Q: How does a small protein grip a site that mixes exposed backbone, acidic side chains and nonpolar patches? The target is a Chloroflexota methyltransferase, and the binder a 92-residue minibinder.

Target: MKDQSSSLVDLDAEFVNELARNFWYSAILRAAIKLDVFSLLEGVSLTSQEVASGIDASPRYTQSFLDCCVVLELLDSDDAKYTNSSLTSRFLVKNKPAYVGDHALHHTNTWASWGRLDEIVREGKTLLPYETGFVDADTYWSDYMIGQHNRATSGQAHYLVESLDLRDKRKLLDLGGGAASYSIALCAGNPQLKAVVADQKEPLAIAKPLVKESNLEDRITLLEGDFFQTDLGSGYDVVLISGVVLIKPEEDSRQLIKLAYDLMEPGGLIVIQDYMRIDHDSQRNRLDTLEDLYVLVAFDPGAGDREGEEVADWLQKEGFQNTELIGLPTQLGVVTGEKPA

Starting binder: MEVVYRRIIEYDDPTVSYRLDVELFRDDDGDTYRLLASAQITVNGREYSTALRRFVPRDEVTDELIERHAARALRLIDRYIRYYRRLLARNR

A: Polar groups need partners to replace water, and nonpolar ones need a close fit. The structures and outcomes here are all computed, never measured. Initially, the binder's fourth strand pairs with target L325 and G327, while its helix lies across target H158, Y159 and E162. Residues numbered above 100 are the target's; lower ones are the binder's unless specified.

Q: Is N to A at position 91 an upgrade?

A: No, more of a predicted sidegrade. Near the helix's end, N91 only grazes target R90, and alanine's backbone hydrogen bonds to target S86. The starting design remains the incumbent, the best so far, on which each step builds.

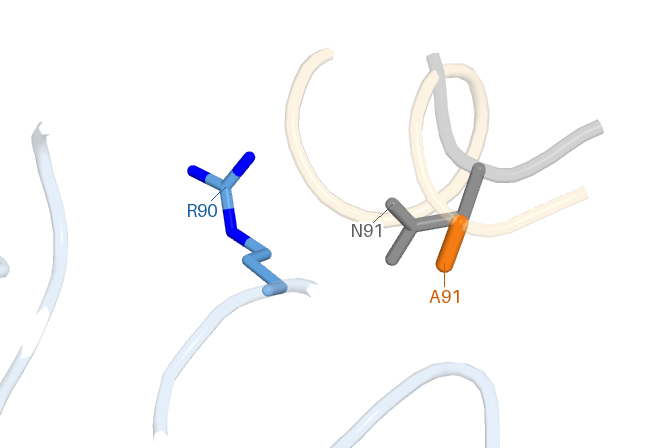
N to A at position 91 near target R90, with the old side chain gray, the new orange and target residues blue. In every panel, a dashed line is a polar contact in that particular model; only those that persist from model to model count as bonds in the text.

Q: Are L to M at position 52, R to A at 53 and L to M at 87 beneficial?

A: No, they are predicted to be inconsequential. On the strand, M52 trades I326 for E324, and A53 loses the E309 salt bridge but keeps its backbone bond to L325. On the helix, M87 engages target R90. Gains may offset losses.

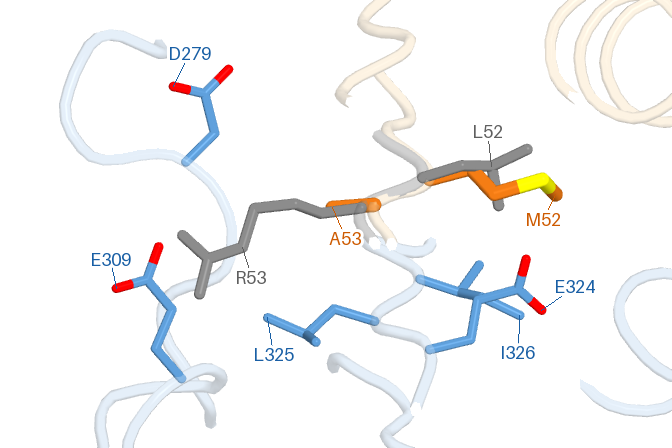
The edits at 52 and 53, with target E309, E324, L325 and I326.

Q: After Y to F at position 48 and T to Q at 50, how well does it bind?

A: Less well, by prediction. Strand residue F48 sits closer against P329, but Q50 loses threonine's hydrogen bond to the G327 backbone. Either edit could be responsible.

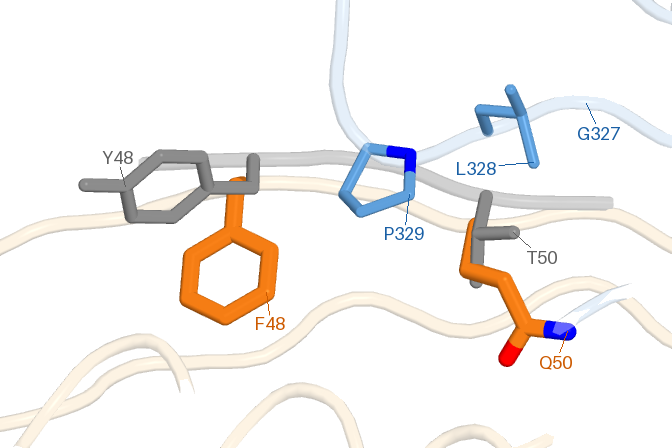
The edits at 48 and 50, with target G327, L328 and P329.

Q: Is binding diminished by Y to M at position 48, T to S at 50 and N to A at 91?

A: No, predicted binding is enhanced, and this becomes the incumbent. Flexible, nonpolar M48 settles against P329, which tyrosine only brushed, and binder R90 no longer crowds the like-charged target R90. A91 makes little contact. S50 also loses the G327 bond, so that loss alone seems not to explain the previous step.

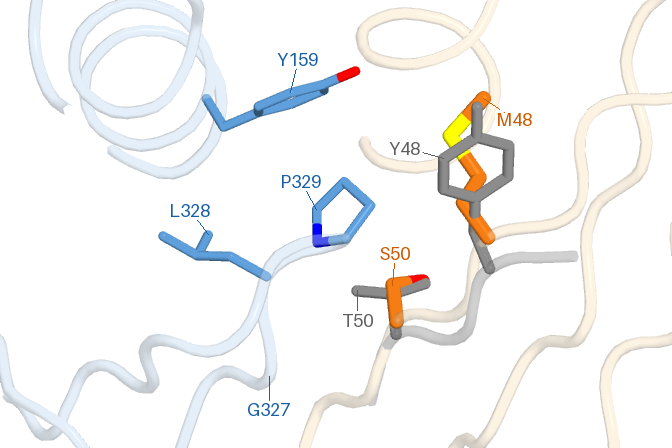
The edits at 48 and 50, with target Y159, G327 and P329.

Q: I wonder whether R to L at position 34 and L to I at 87 weaken the binder.

A: Yes, it is predicted to be weaker. On the third strand, leucine cannot replace R34's salt bridge to E309. That is the likelier cause, since either residue at 87 only skims target R90.

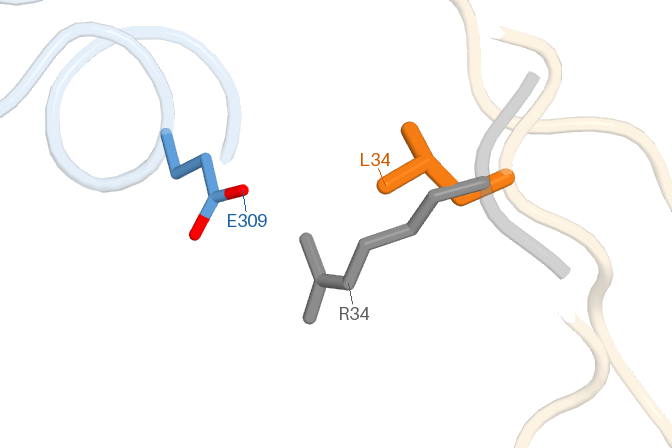
R to L at position 34, with target E309.

Q: How's binding affected by S to Q at position 50, L to K at 52 and R to V at 53?

A: Very negatively, in the prediction. Q50 stays marginal, while K52 gains a salt bridge to E324. V53 gives up arginine's bridge to E309 and its hydrogen bonds to the I278 and D279 backbone. New bridges from R34 to D279 and D281 do not rescue the combination.

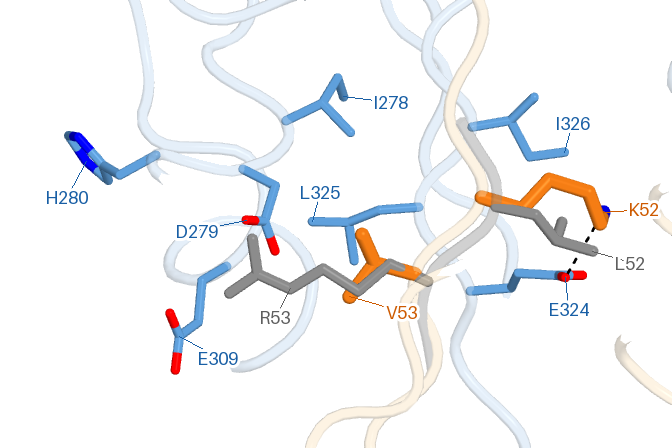
The edits at 52 and 53, with target I278, D279, E309 and E324.

Q: Is L to F at position 52 an upgrade?

A: No, a large predicted downgrade. Leucine touches E324 and I326; phenylalanine keeps only I326. The rigid ring may fit poorly beside the paired strands, though the contacts hardly explain so large a drop.

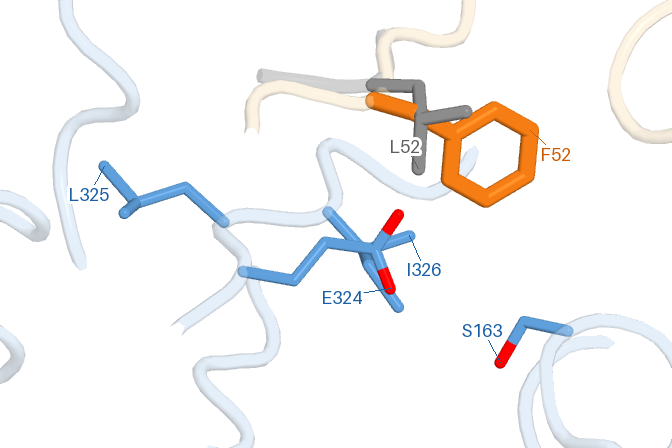
L to F at position 52, with target E324 and I326.

Q: Are M to E at position 48, S to A at 50 and R to G at 53 beneficial?

A: No, they are predicted to be detrimental. Charged E48 largely leaves nonpolar P329, A50 stays marginal, and G53 retains only the backbone bond to L325. Glycine may also loosen the strand.

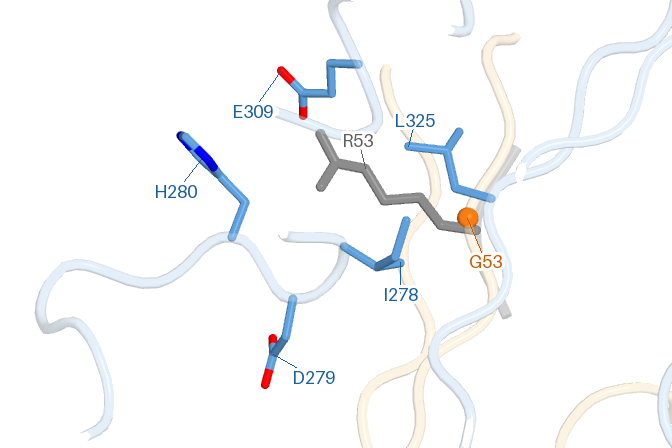
R to G at position 53, with target I278, D279, E309 and L325.

Q: After R to L at position 53 and Y to F at 80, how well does it bind?

A: Better, by prediction, making this the incumbent. L53 sheds arginine's polar side-chain bonds but still rests against E309 and L325. On the helix, F80 keeps Y159, E162 and P329 and adds S163. Dropping the hydroxyl may ease burial, but neither edit can be credited alone.

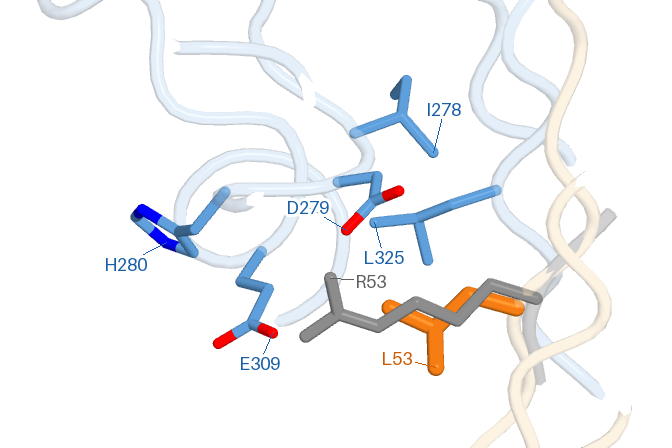
R to L at position 53, with target D279, E309 and L325.

Q: Is binding diminished by Y to V at position 83?

A: No, predicted binding is enhanced, and the edit joins the incumbent. Valine keeps H158 and Y159 and exchanges G155 for E162, while L87 takes up G155. A smaller side chain may let the helix seat more snugly.

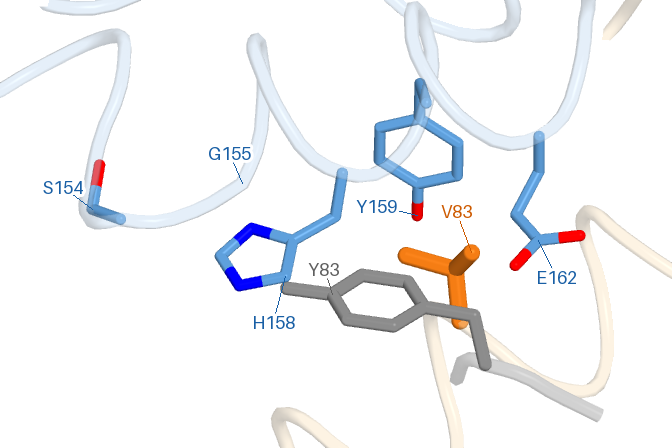
Y to V at position 83, with target G155, H158, Y159 and E162.

Q: Do S to R at position 49 and A to S at 51 weaken the binder?

A: Not weaker, just equivalent in the prediction. Strand residue 49 remains peripheral. S51 keeps the backbone pairing with G327 and adds a hydrogen bond there, perhaps merely replacing one to water.

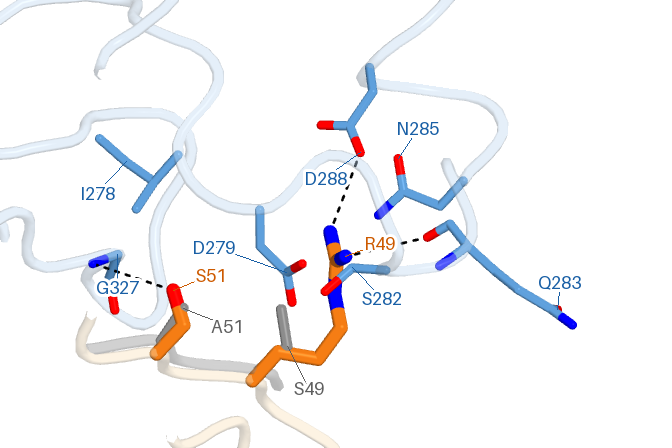
The edits at 49 and 51, with target Q283 and G327.

Q: How's binding affected by S to I at position 49 and A to T at 91?

A: It isn't really, according to the prediction. I49 only brushes the target, as serine does, and T91 leans on target R90 like alanine.

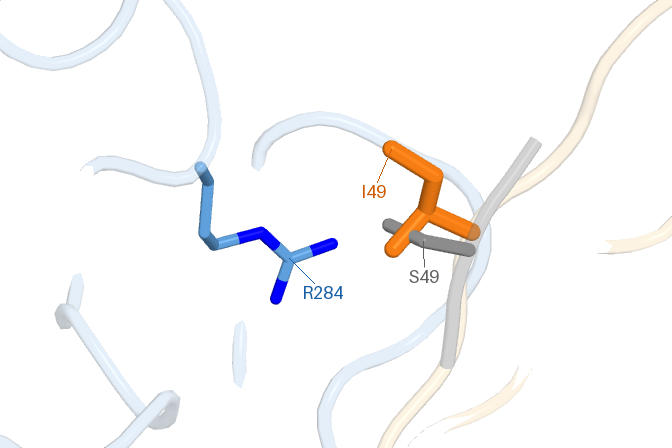
S to I at position 49, with target R284.

Q: Is F to D at position 80 with A to W at 91 an upgrade?

A: No, a large predicted downgrade. D80 keeps only P329, losing Y159, E162, S163 and L328. Replacing a ring with a charge in this largely nonpolar pocket probably outweighs W91's added reach to target F91 and A98.

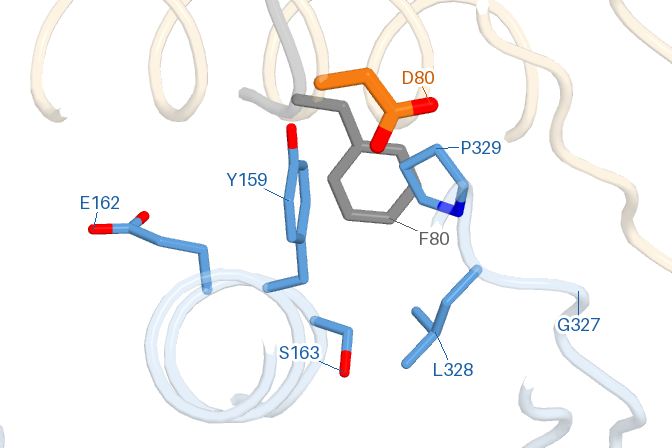
F to D at position 80, with target Y159, E162, S163, L328 and P329.

Q: Are R to K at position 34, L to S at 87 and R to E at 90 beneficial?

A: No, they are predicted to be inconsequential. K34 preserves the E309 salt bridge. S87 and E90 let go of G155 and target R90 respectively, suggesting that this end of the helix contributes little.

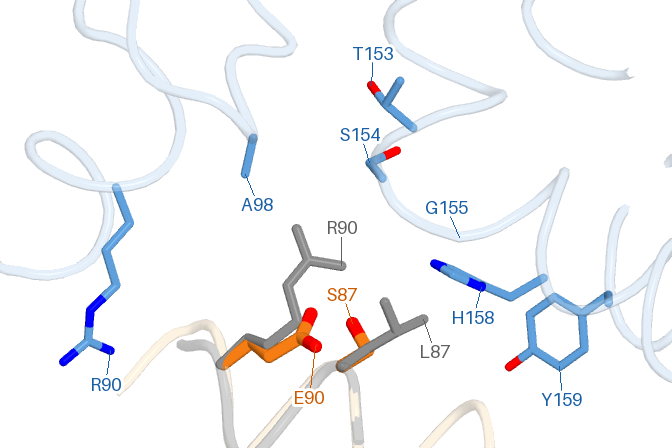
The edits at 87 and 90, with target R90 and G155.

Q: After S to R at position 50 and F to L at 80, how well does it bind?

A: Far less well, by prediction. R50 now reaches P329, while L80 keeps Y159, L328 and P329 but loses E162 and S163. Leucine may underfill the pocket, or arginine may crowd it.

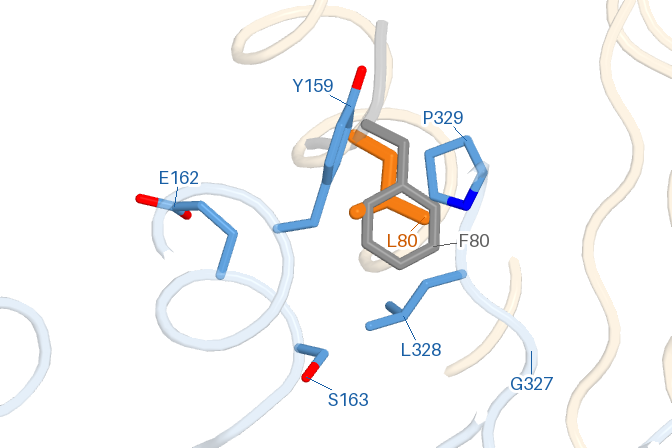
F to L at position 80, with target Y159, E162, S163 and P329.

Q: Is binding diminished by S to M at position 38, A to L at 51 and V to Y at 83?

A: Yes, predicted binding is diminished. M38, on the third strand, still only grazes D279, while L51 adds I278 and D279. Y83 loses E162, and L87 leaves G155. Since this reverses a favorable edit, tyrosine is a plausible cause.

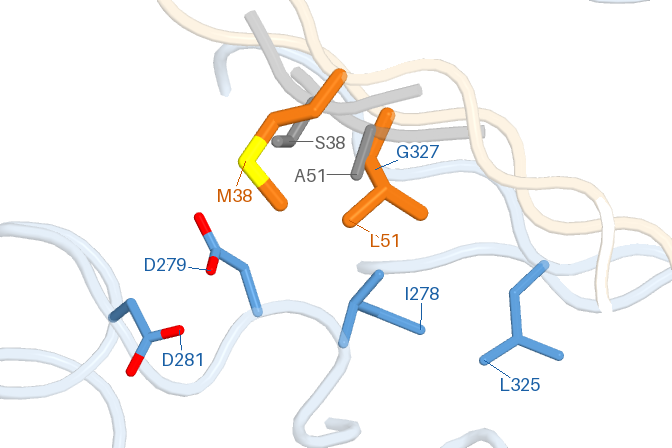
The edits at 38 and 51, with target I278, D279 and G327.

Q: Do L to A at position 53 and V to A at 83 weaken the binder?

A: Not weaker, just equivalent in the prediction. A53 keeps only its backbone bond to L325, and A83 only Y159. The lost contacts suggest a cost, yet none appears, so neither position seems to need bulk.

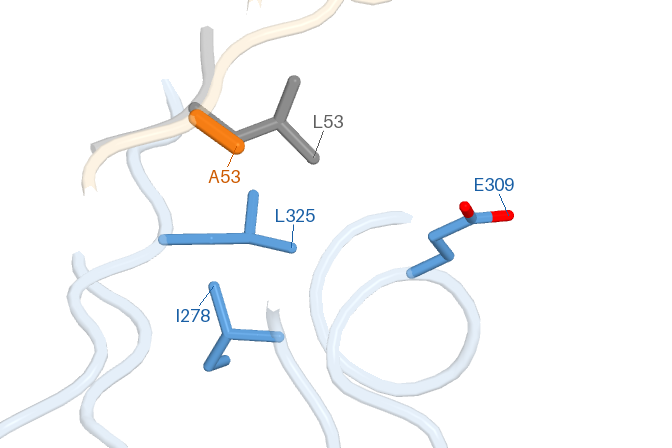
L to A at position 53, with target E309 and L325.

Q: Which design comes out best?

A: The incumbent carrying M48, S50, L53, F80, V83 and A91. It is predicted to bind far better than the start, with a confidently modelled interface.

Final binder: MEVVYRRIIEYDDPTVSYRLDVELFRDDDGDTYRLLASAQITVNGREMSSALLRFVPRDEVTDELIERHAARALRLIDRFIRVYRRLLARAR

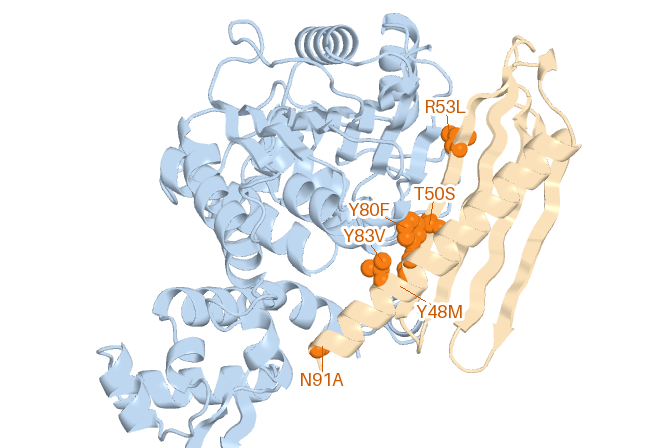
The final complex, with the target pale blue, the binder pale orange and side chains differing from the start as orange spheres.

Q: What does this target want from a binder?

A: The predictions favor a strand whose backbone at 51 and 53 pairs with G327 and L325, flanked by a positive charge at 34 for E309. They favor methionine at 48 against P329, leucine at 52, and leucine or alanine at 53. On the helix, they favor phenylalanine at 80 between Y159 and P329, and a small nonpolar residue at 83. Positions 49, 87, 90 and 91 appear tolerant.

The clearest things to avoid are phenylalanine at 52 and tyrosine at 83. On evidence from combined edits only, the predictions also disfavor long side chains at 50, glycine at 53, an acid at 48, and aspartate or leucine at 80.